Interviewer: What surface of the target does the binder cover?

Designer: A mostly helical face of an Hpt domain-containing protein from a Bdellovibrionales bacterium, where a patch of leucines is bordered by charged and polar residues. All structures and outcomes here come from computer prediction, not from measurement.

Interviewer: The target sequence is: MGDRLSFDRESFMSLIEGDKELFLSLLSLFEDDWPQLVEKIRTGLQKGDKQTVEAMAHRLKGNLRNFYANQAAQLAQQLEDSGKKGELDGKEPILNDLVVLLNQVQADLRLFLKEMN

The starting design, a 76-residue minibinder, is: MKKLTDEEARELIARVAFGEIRTPEALIEAGDALYEFYEERGEKVPRDENLSEEERAKAAYRFIIELAARRKEAAQ

Predicted structure:
């Protein structure tokens, strides 16, 4: 159960140390970025653009690491590796799974922010 | 070299915001360069000589993340 959380709450709290303004800034950056990154990855997978897949997955992985969202970051890593190797066929299911986790991370982060009050 | 151009400052902010710069030492270095950059432009920075290295790294990180969020909003 604890290792199934969308992000590591203890590690993230240690990073932000209760700083709600920092949390809001990180969340805003994440919410503004990840949908566009996903669509660029999806288009790259469909068109064979391995460089876009690698770069956008790398950036998405970094965003997820800011929250210690390790499960989602693992999927982003797989997409980054696929782009690096140029092995793009059949990878859209991985991206779809990642979108599910991204939505869970976003929802859980918003709940955690409310709990800090 | 610690004196940043506008483009170098933007890139450094992005590298921190997207998790490419994560160690305390690297965060302090990024923070020092950006503190100088923004001080020269009349902005207040969270420089504090009484902070430990760990505290300096976290202050730099908070400052840079706030910069990233501010720049993202201005671009929209």
């Amino acid at each position: 159960m604890g290792d199934r959380l969308s992000f590591d709450r203890e590690s993230f709290m240690s990073l932000i140390e209760g700083d709600k303004e920092l949390f809001l800034s990180l969340l805003s950056l994440f919410e503004d970025d990840w949908p566009q990154l996903v669509e660029k990855i999806r288009t790259g997978l469909q068109k064979g653009d391995k460089q876009t897949v690698e770069a956008m997955a790398h950036r998405l992985k970094g965003n997820l690491r800011n929250f210690y969202a390790n499960q989602a970051a693992q999927l982003a890593q797989q997409l980054e590796d696929s782009g690096k190797k140029g092995e793009l066929d059949g990878k859209e299911p991985i991206l779809n799974d990642l979108v599910v986790l991204l939505n869970q991370v976003q929802a859980d982060l918003r709940l955690f922010l409310k709990e800090m009050n | 070299m610690k004196k940043l151009t506008d483009e170098e400052a933007r890139e450094l902010i992005a590298r921190v915001a997207f998790g490419e710069i994560r160690t305390p030492e690297a965060l302090i270095e990024a923070g020092d360069a950006l503190y100088e950059f923004y001080e020269e432009r009349g902005e207040k920075v969270p420089r504090d000589e009484n902070l430990s290295e760990e505290e300096r790294a976290k202050a730099a990180y908070r400052f840079i993340i706030e910069l990233a969020a501010r720049r993202k909003e201005a671009a929209q």

How do they meet?

Designer: The binder's third helix lies across target L15, L22, L26 and L29, while the end of its first helix reaches target R59, N63 and N66. The starting design is the current lead until a step improves on it.

Interviewer: Step 1 is R62N/A68I, both in the third helix. What do those residues touch?

Designer: Binder R62 forms salt bridges with target E17 and D19, hydrogen-bonds to the I16 backbone and rests against L22. Binder A68 meets target L29. The pair is predicted to weaken binding sharply, and no reliable pose emerges. Asparagine lacks the charge and reach for that acidic loop, though isoleucine may also crowd L29.

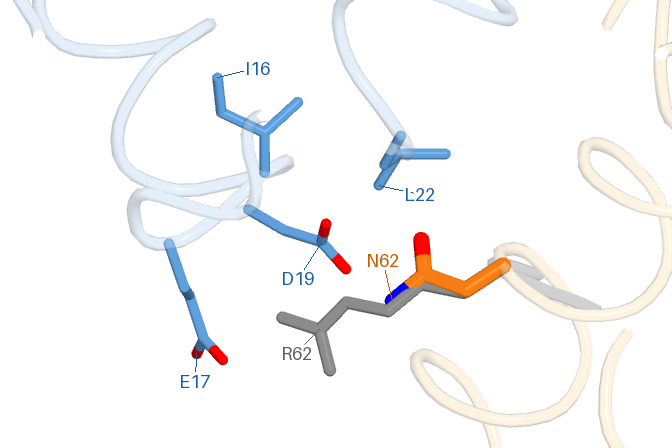
R62N on the lead's pose near target I16, E17, D19 and L22, with the old side chain gray, the new one orange and target residues blue. The close-ups each come from a single predicted structure, whose polar contacts are dashed; the description keeps to bonds found in a majority of the models.

Interviewer: What about step 2, F18Q/K58N?

Designer: Binder F18, in the first helix, lies against target D33, R59 and N63, and binder K58, in the third, pairs with target E17. Predicted binding weakens, and the placement becomes uncertain. Losing either the ring or the positive charge could be responsible.

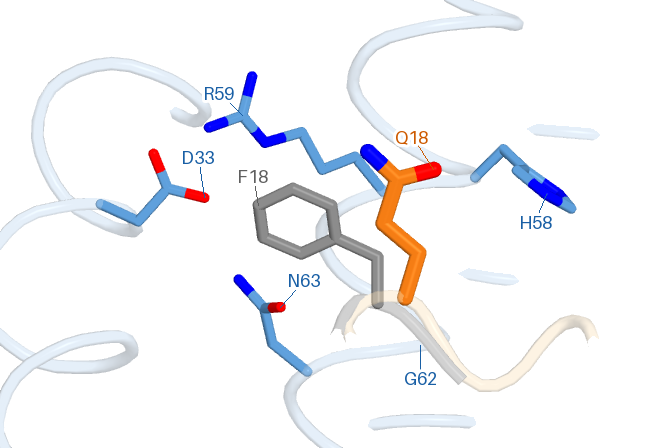
F18Q near target D33, H58, R59, G62 and N63.

Interviewer: And step 3, R22M/K58L?

Designer: Binder R22, in a loop, only grazes target R65, N66 and Y68, while K58 has its E17 salt bridge. This is also predicted to weaken binding, without a trustworthy pose. I suspect K58L more, since leucine cannot pair with an acid.

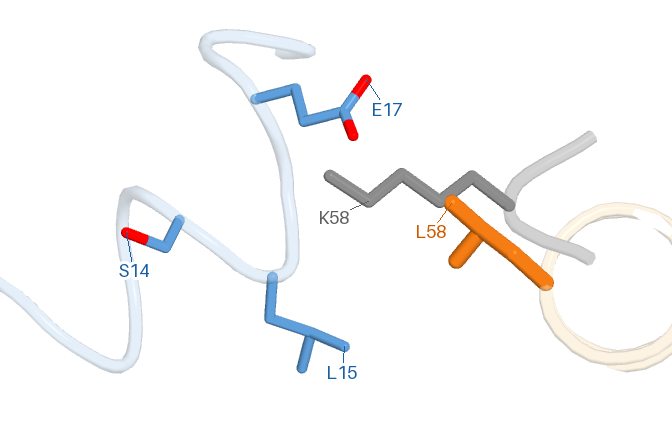
K58L near target S14, L15 and E17.

Interviewer: Step 4 tries F18T/Y61V.

Designer: Besides F18, that replaces third-helix Y61, which contacts target L15 and L22 and hydrogen-bonds to N66. Binding is predicted to weaken greatly, with no dependable pose. Two short, branched side chains probably cannot fill the space of two rings.

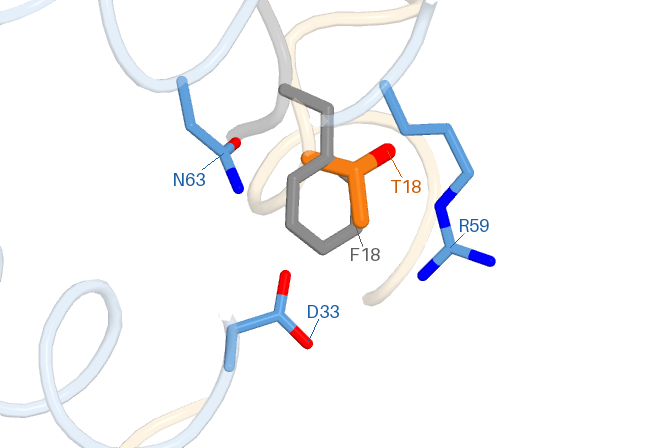
F18T near target D33, R59 and N63.

Interviewer: How does step 5, R22L/R62W, fare?

Designer: Binder R22 is peripheral, whereas R62 engages target E17 and D19. The prediction is much weaker binding, and the binder finds no convincing position. A bulky, neutral tryptophan seems poorly suited to those acids. The starting design remains the current lead.

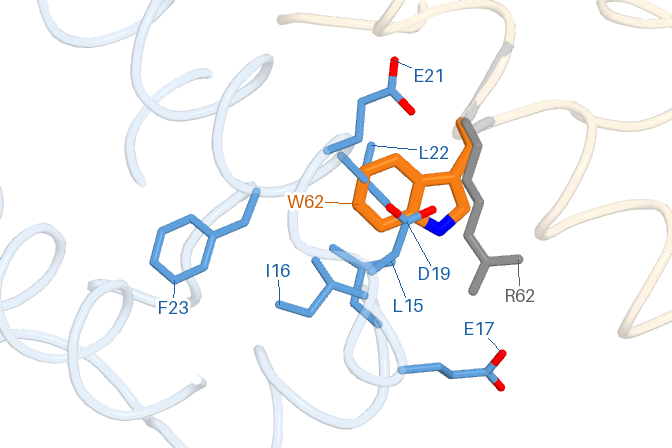
R62W on the lead's pose, near target E17, D19 and L22.

Interviewer: Step 6 is F18Y/G19A.

Designer: Binder F18 sits against target D33, R59 and N63, and G19, in the following loop, just brushes target G62 and N66. Together the mutations are predicted to strengthen binding, and they enter the current lead. Y18 keeps the ring contacts with R59 and N63 and adds a hydrogen bond to D33, while A19 settles against G62. Both small additions plausibly improve the fit.

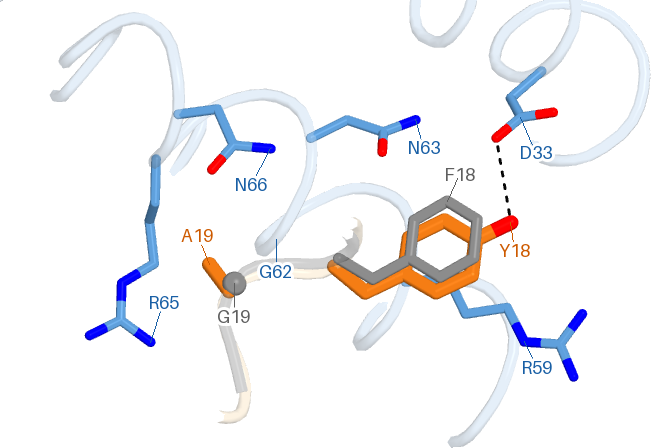
F18Y/G19A near target D33, R59, G62, N63 and N66.

Interviewer: What happens in step 7, A17L/K72R?

Designer: Binder A17, in the first helix, makes a backbone hydrogen bond to target N66. K72, in the third, touches target L29 and pairs with D33. Predicted binding strengthens, so both mutations carry forward. L17 keeps the backbone bond and reaches L29, and R72 bridges to both D32 and D33. Extra hydrophobic cover or broader charge pairing could explain the gain.

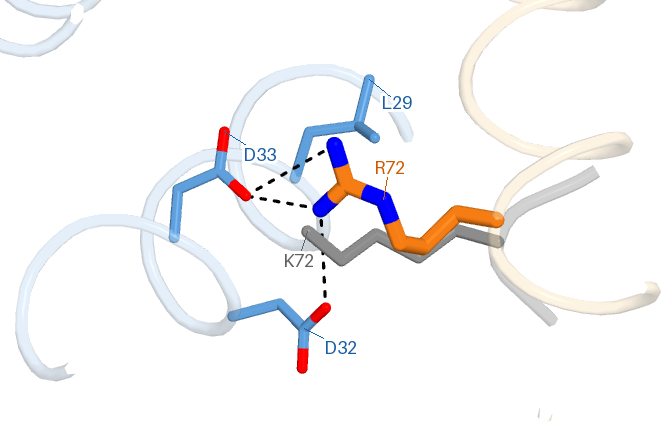
K72R near target L29, D32 and D33.

Interviewer: Step 8 brings Y61R/A68T.

Designer: Binder Y61 now covers target L15, L22 and L26 and bonds to N66, while A68 meets L29. The pair is predicted to weaken binding substantially. R61 keeps L15 and the N66 bond but loses L22 and L26, and T68 still touches L29. A charged side chain probably covers these leucines poorly, even with the hydrogen bond intact.

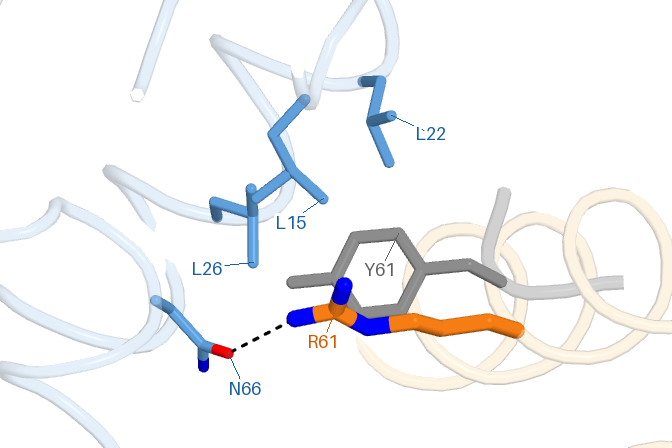
Y61R near target L15, L22, L26 and N66.

Interviewer: And A19S/R62P, in step 9?

Designer: Binder A19 rests on target G62, and R62 pairs with target E17 and D19. A large drop in binding is predicted, with no reliable pose. Proline removes the charge and may distort the helix, although serine's share cannot be separated.

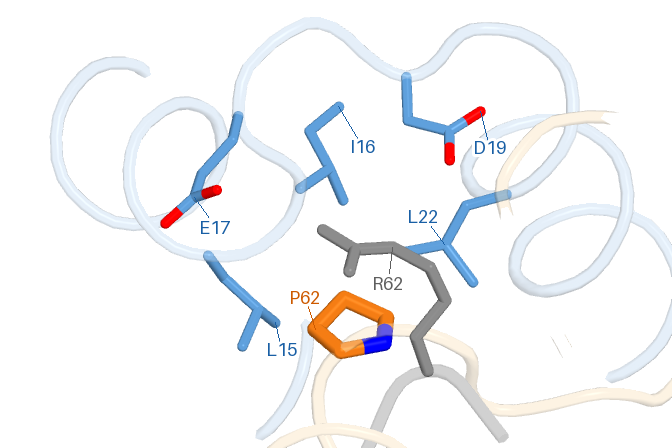
R62P near target L15, I16, E17, D19 and L22.

Interviewer: Step 10 is Y61F/E66F.

Designer: Binder Y61 has its leucine contacts and N66 bond. E66, also in the third helix, hydrogen-bonds to target S25 but sits near the like-charged E21. These mutations are predicted to strengthen binding and join the current lead. F61 retains L15 and L26, and F66 spreads over E21, L22 and S25. Both hydrogen bonds go, as does binder R72's bridge to D32, so added nonpolar contact and relief of repulsion seem to outweigh them.

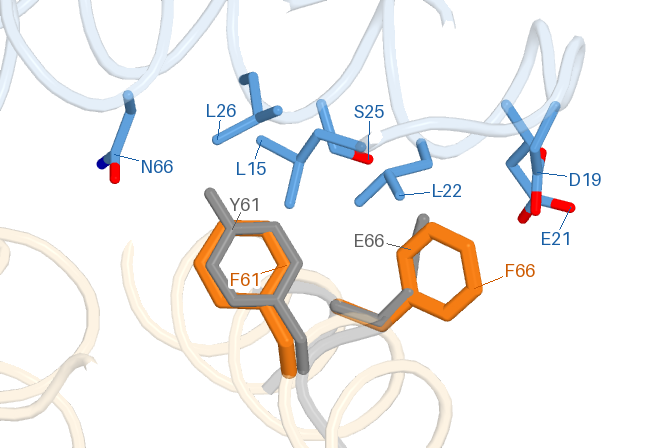
Y61F/E66F near target L15, E21, L22, S25, L26 and N66.

Interviewer: What of step 11, Y18M/R72E?

Designer: Binder Y18 and R72 both engage target D33, by hydrogen bond and salt bridge respectively. Binding is predicted to weaken markedly. M18 keeps only R59, and E72, though still against L29, puts a negative charge near D32. Losing both links to D33 is a likely cause, perhaps worsened by repulsion.

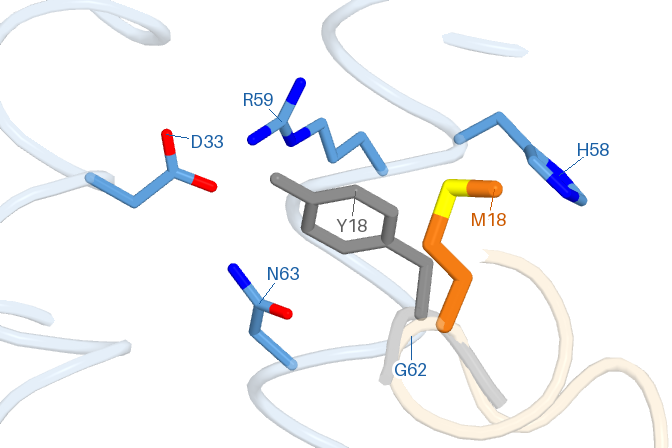
Y18M near target D33, H58, R59, G62 and N63.

Interviewer: Step 12 tries L17V/E20G.

Designer: Binder L17 reaches target L29, and E20, in the loop, leans on target H58 and hydrogen-bonds to it. Predicted binding is far weaker. V17 keeps the backbone bond to N66 but misses L29, and G20 makes no lasting contact. Both replacements appear too short, and glycine may loosen the loop.

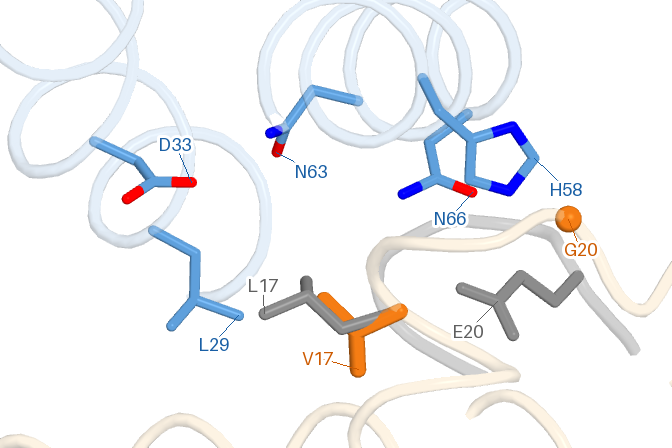
L17V/E20G near target L29, D33, H58, N63 and N66.

Interviewer: How about step 13, I65P/R72D?

Designer: Binder I65, in the third helix, sits against target L22 and L26, and R72 pairs with D33. This is predicted to weaken binding greatly. The binder shifts: P65 meets E21, L22 and S25, binder I64 takes over L22 and L26, and D72 lies near the like-charged D32. Helix strain and charge reversal may both contribute.

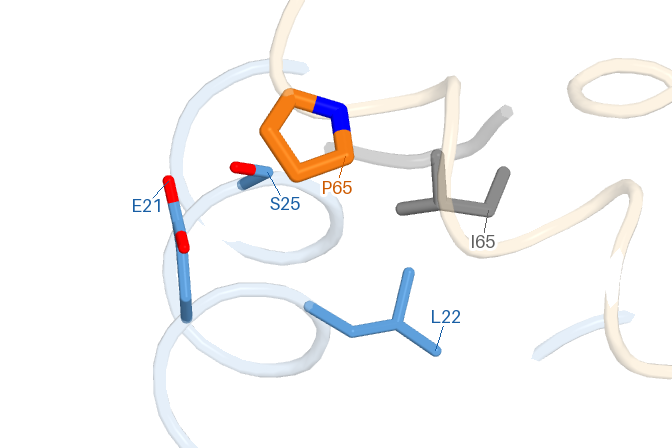
I65P near target E21, L22 and S25, with the old binder laid onto the new pose.

Interviewer: Step 14 is F61V/I65D.

Designer: Between them, binder F61 and I65 cover target L15, L22 and L26. Predicted binding falls steeply, and no credible pose remains. Valine likely leaves a gap, while aspartate would bury a charge among leucines.

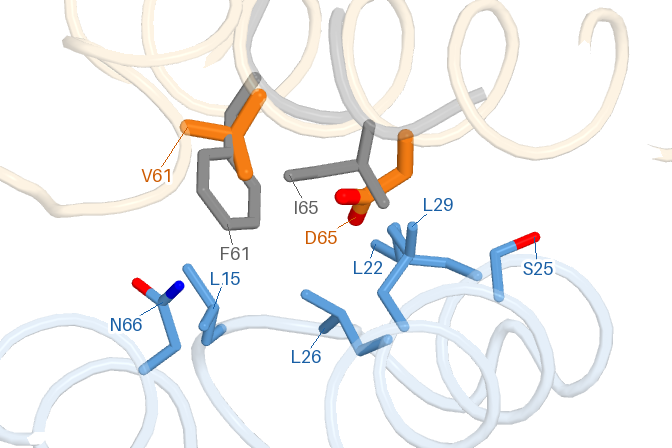
F61V/I65D on the lead's pose, near target L15, L22, L26 and L29.

Interviewer: And step 15, Y18R/R22W?

Designer: Binder Y18 bonds to target D33 and contacts R59 and N63. Binder R22 now lies against target R65, despite their like charges. The pair is predicted to weaken binding considerably. R18 sits against the equally positive R59, W22 finds no stable partner, and binder E20 loses its bond to H58. Replacing the ring with a repelling charge may unsettle this region.

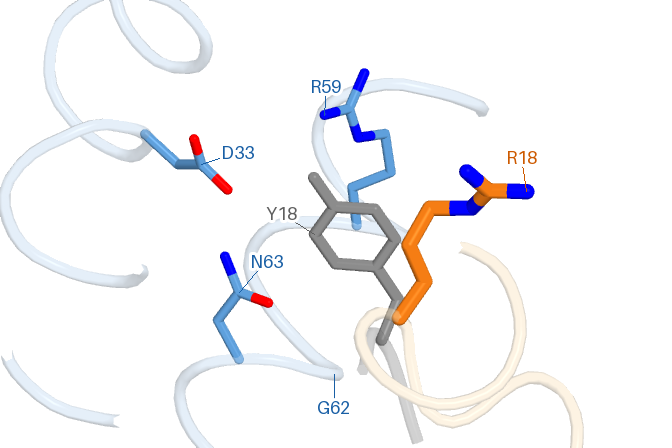
Y18R near target D33, R59, G62 and N63.

Interviewer: Step 16 makes I65Y/A68L.

Designer: Binder I65 contacts target L22 and L26, and A68 contacts L29. Much weaker binding is predicted, and the placement is unreliable. Both side chains grow, so overcrowding is plausible, though there are no contacts to confirm it.

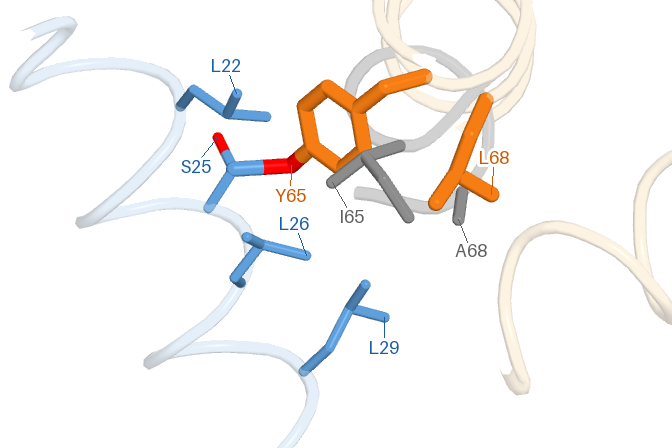
I65Y/A68L near target L22, S25, L26 and L29.

Interviewer: What about step 17, K58N/A68M?

Designer: Binder K58 pairs with target E17 and now bonds to the S14 backbone, while A68 meets L29. Predicted binding weakens, though less severely than in the previous step. N58 hydrogen-bonds to E17 but loses the salt bridge and S14, and M68 still touches L29. Binder R62 trades contact with D19 for a bridge to E17, apparently without making up the loss.

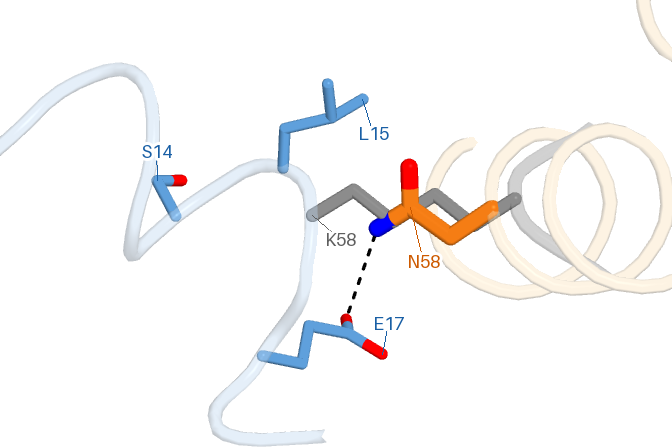
K58N near target S14, L15 and E17.

Interviewer: Step 18 is Y18M/R72A.

Designer: Again these are the binder's partners for target D33, with R72 also against L29. The mutations are predicted to weaken binding sharply. M18 keeps only R59, and A72 hardly reaches L29. No acid is introduced this time, which suggests that lost contacts could explain step 11 even without repulsion.

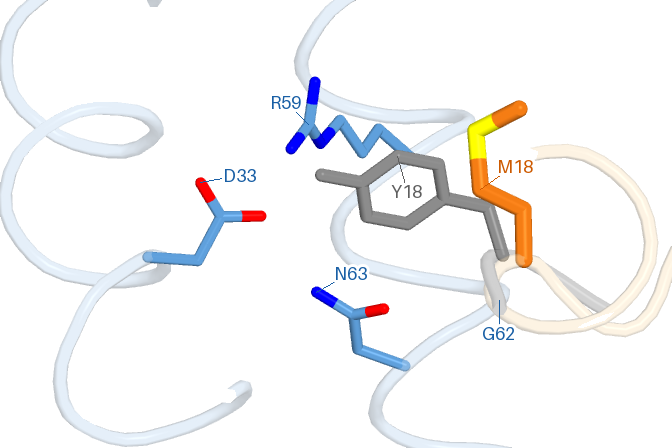
Y18M near target D33, R59, G62 and N63.

Interviewer: Which design is best overall?

Designer: The lead from step 10, carrying A17L/F18Y/G19A/Y61F/E66F/K72R. It has a confidently modelled interface and is predicted to bind far more strongly than the start.

Its sequence is: MKKLTDEEARELIARVLYAEIRTPEALIEAGDALYEFYEERGEKVPRDENLSEEERAKAAFRFIIFLAARRREAAQ

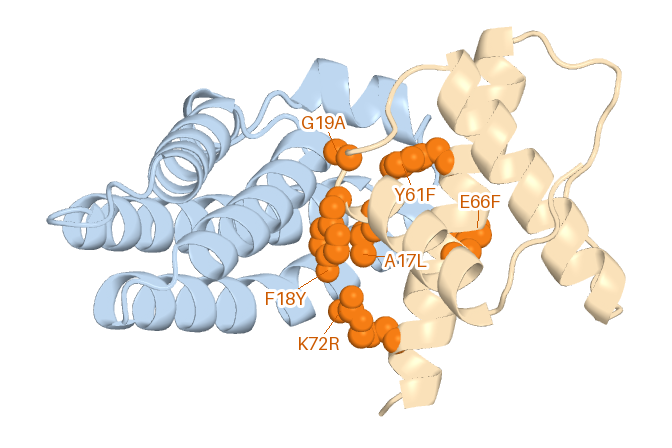
The final complex, with the target pale blue, the binder pale orange and side chains that differ from the start as orange spheres.

Interviewer: So what does this target want from a binder?

Designer: Mutations came in pairs, so individual roles are inferred. The predictions favor well-fitted hydrophobic cover for the target's leucines: binder F61 and I65 over L15, L22 and L26, F66 beside L22, and L17 with a small A68 at L29.

Around that patch, they favor long, positive side chains facing acids: binder K58 at target E17, R62 at D19 and R72 at D33. Binder position 18 suits a ring against target R59 and N63, with tyrosine also bonding to D33. In the loop, binder A19 fits target G62, and E20 engages H58.

They disfavor charges on the leucine patch, acids facing acids, prolines in the third helix, shortening the side chains that carry the interface, and enlarging binder positions 65 and 68 together.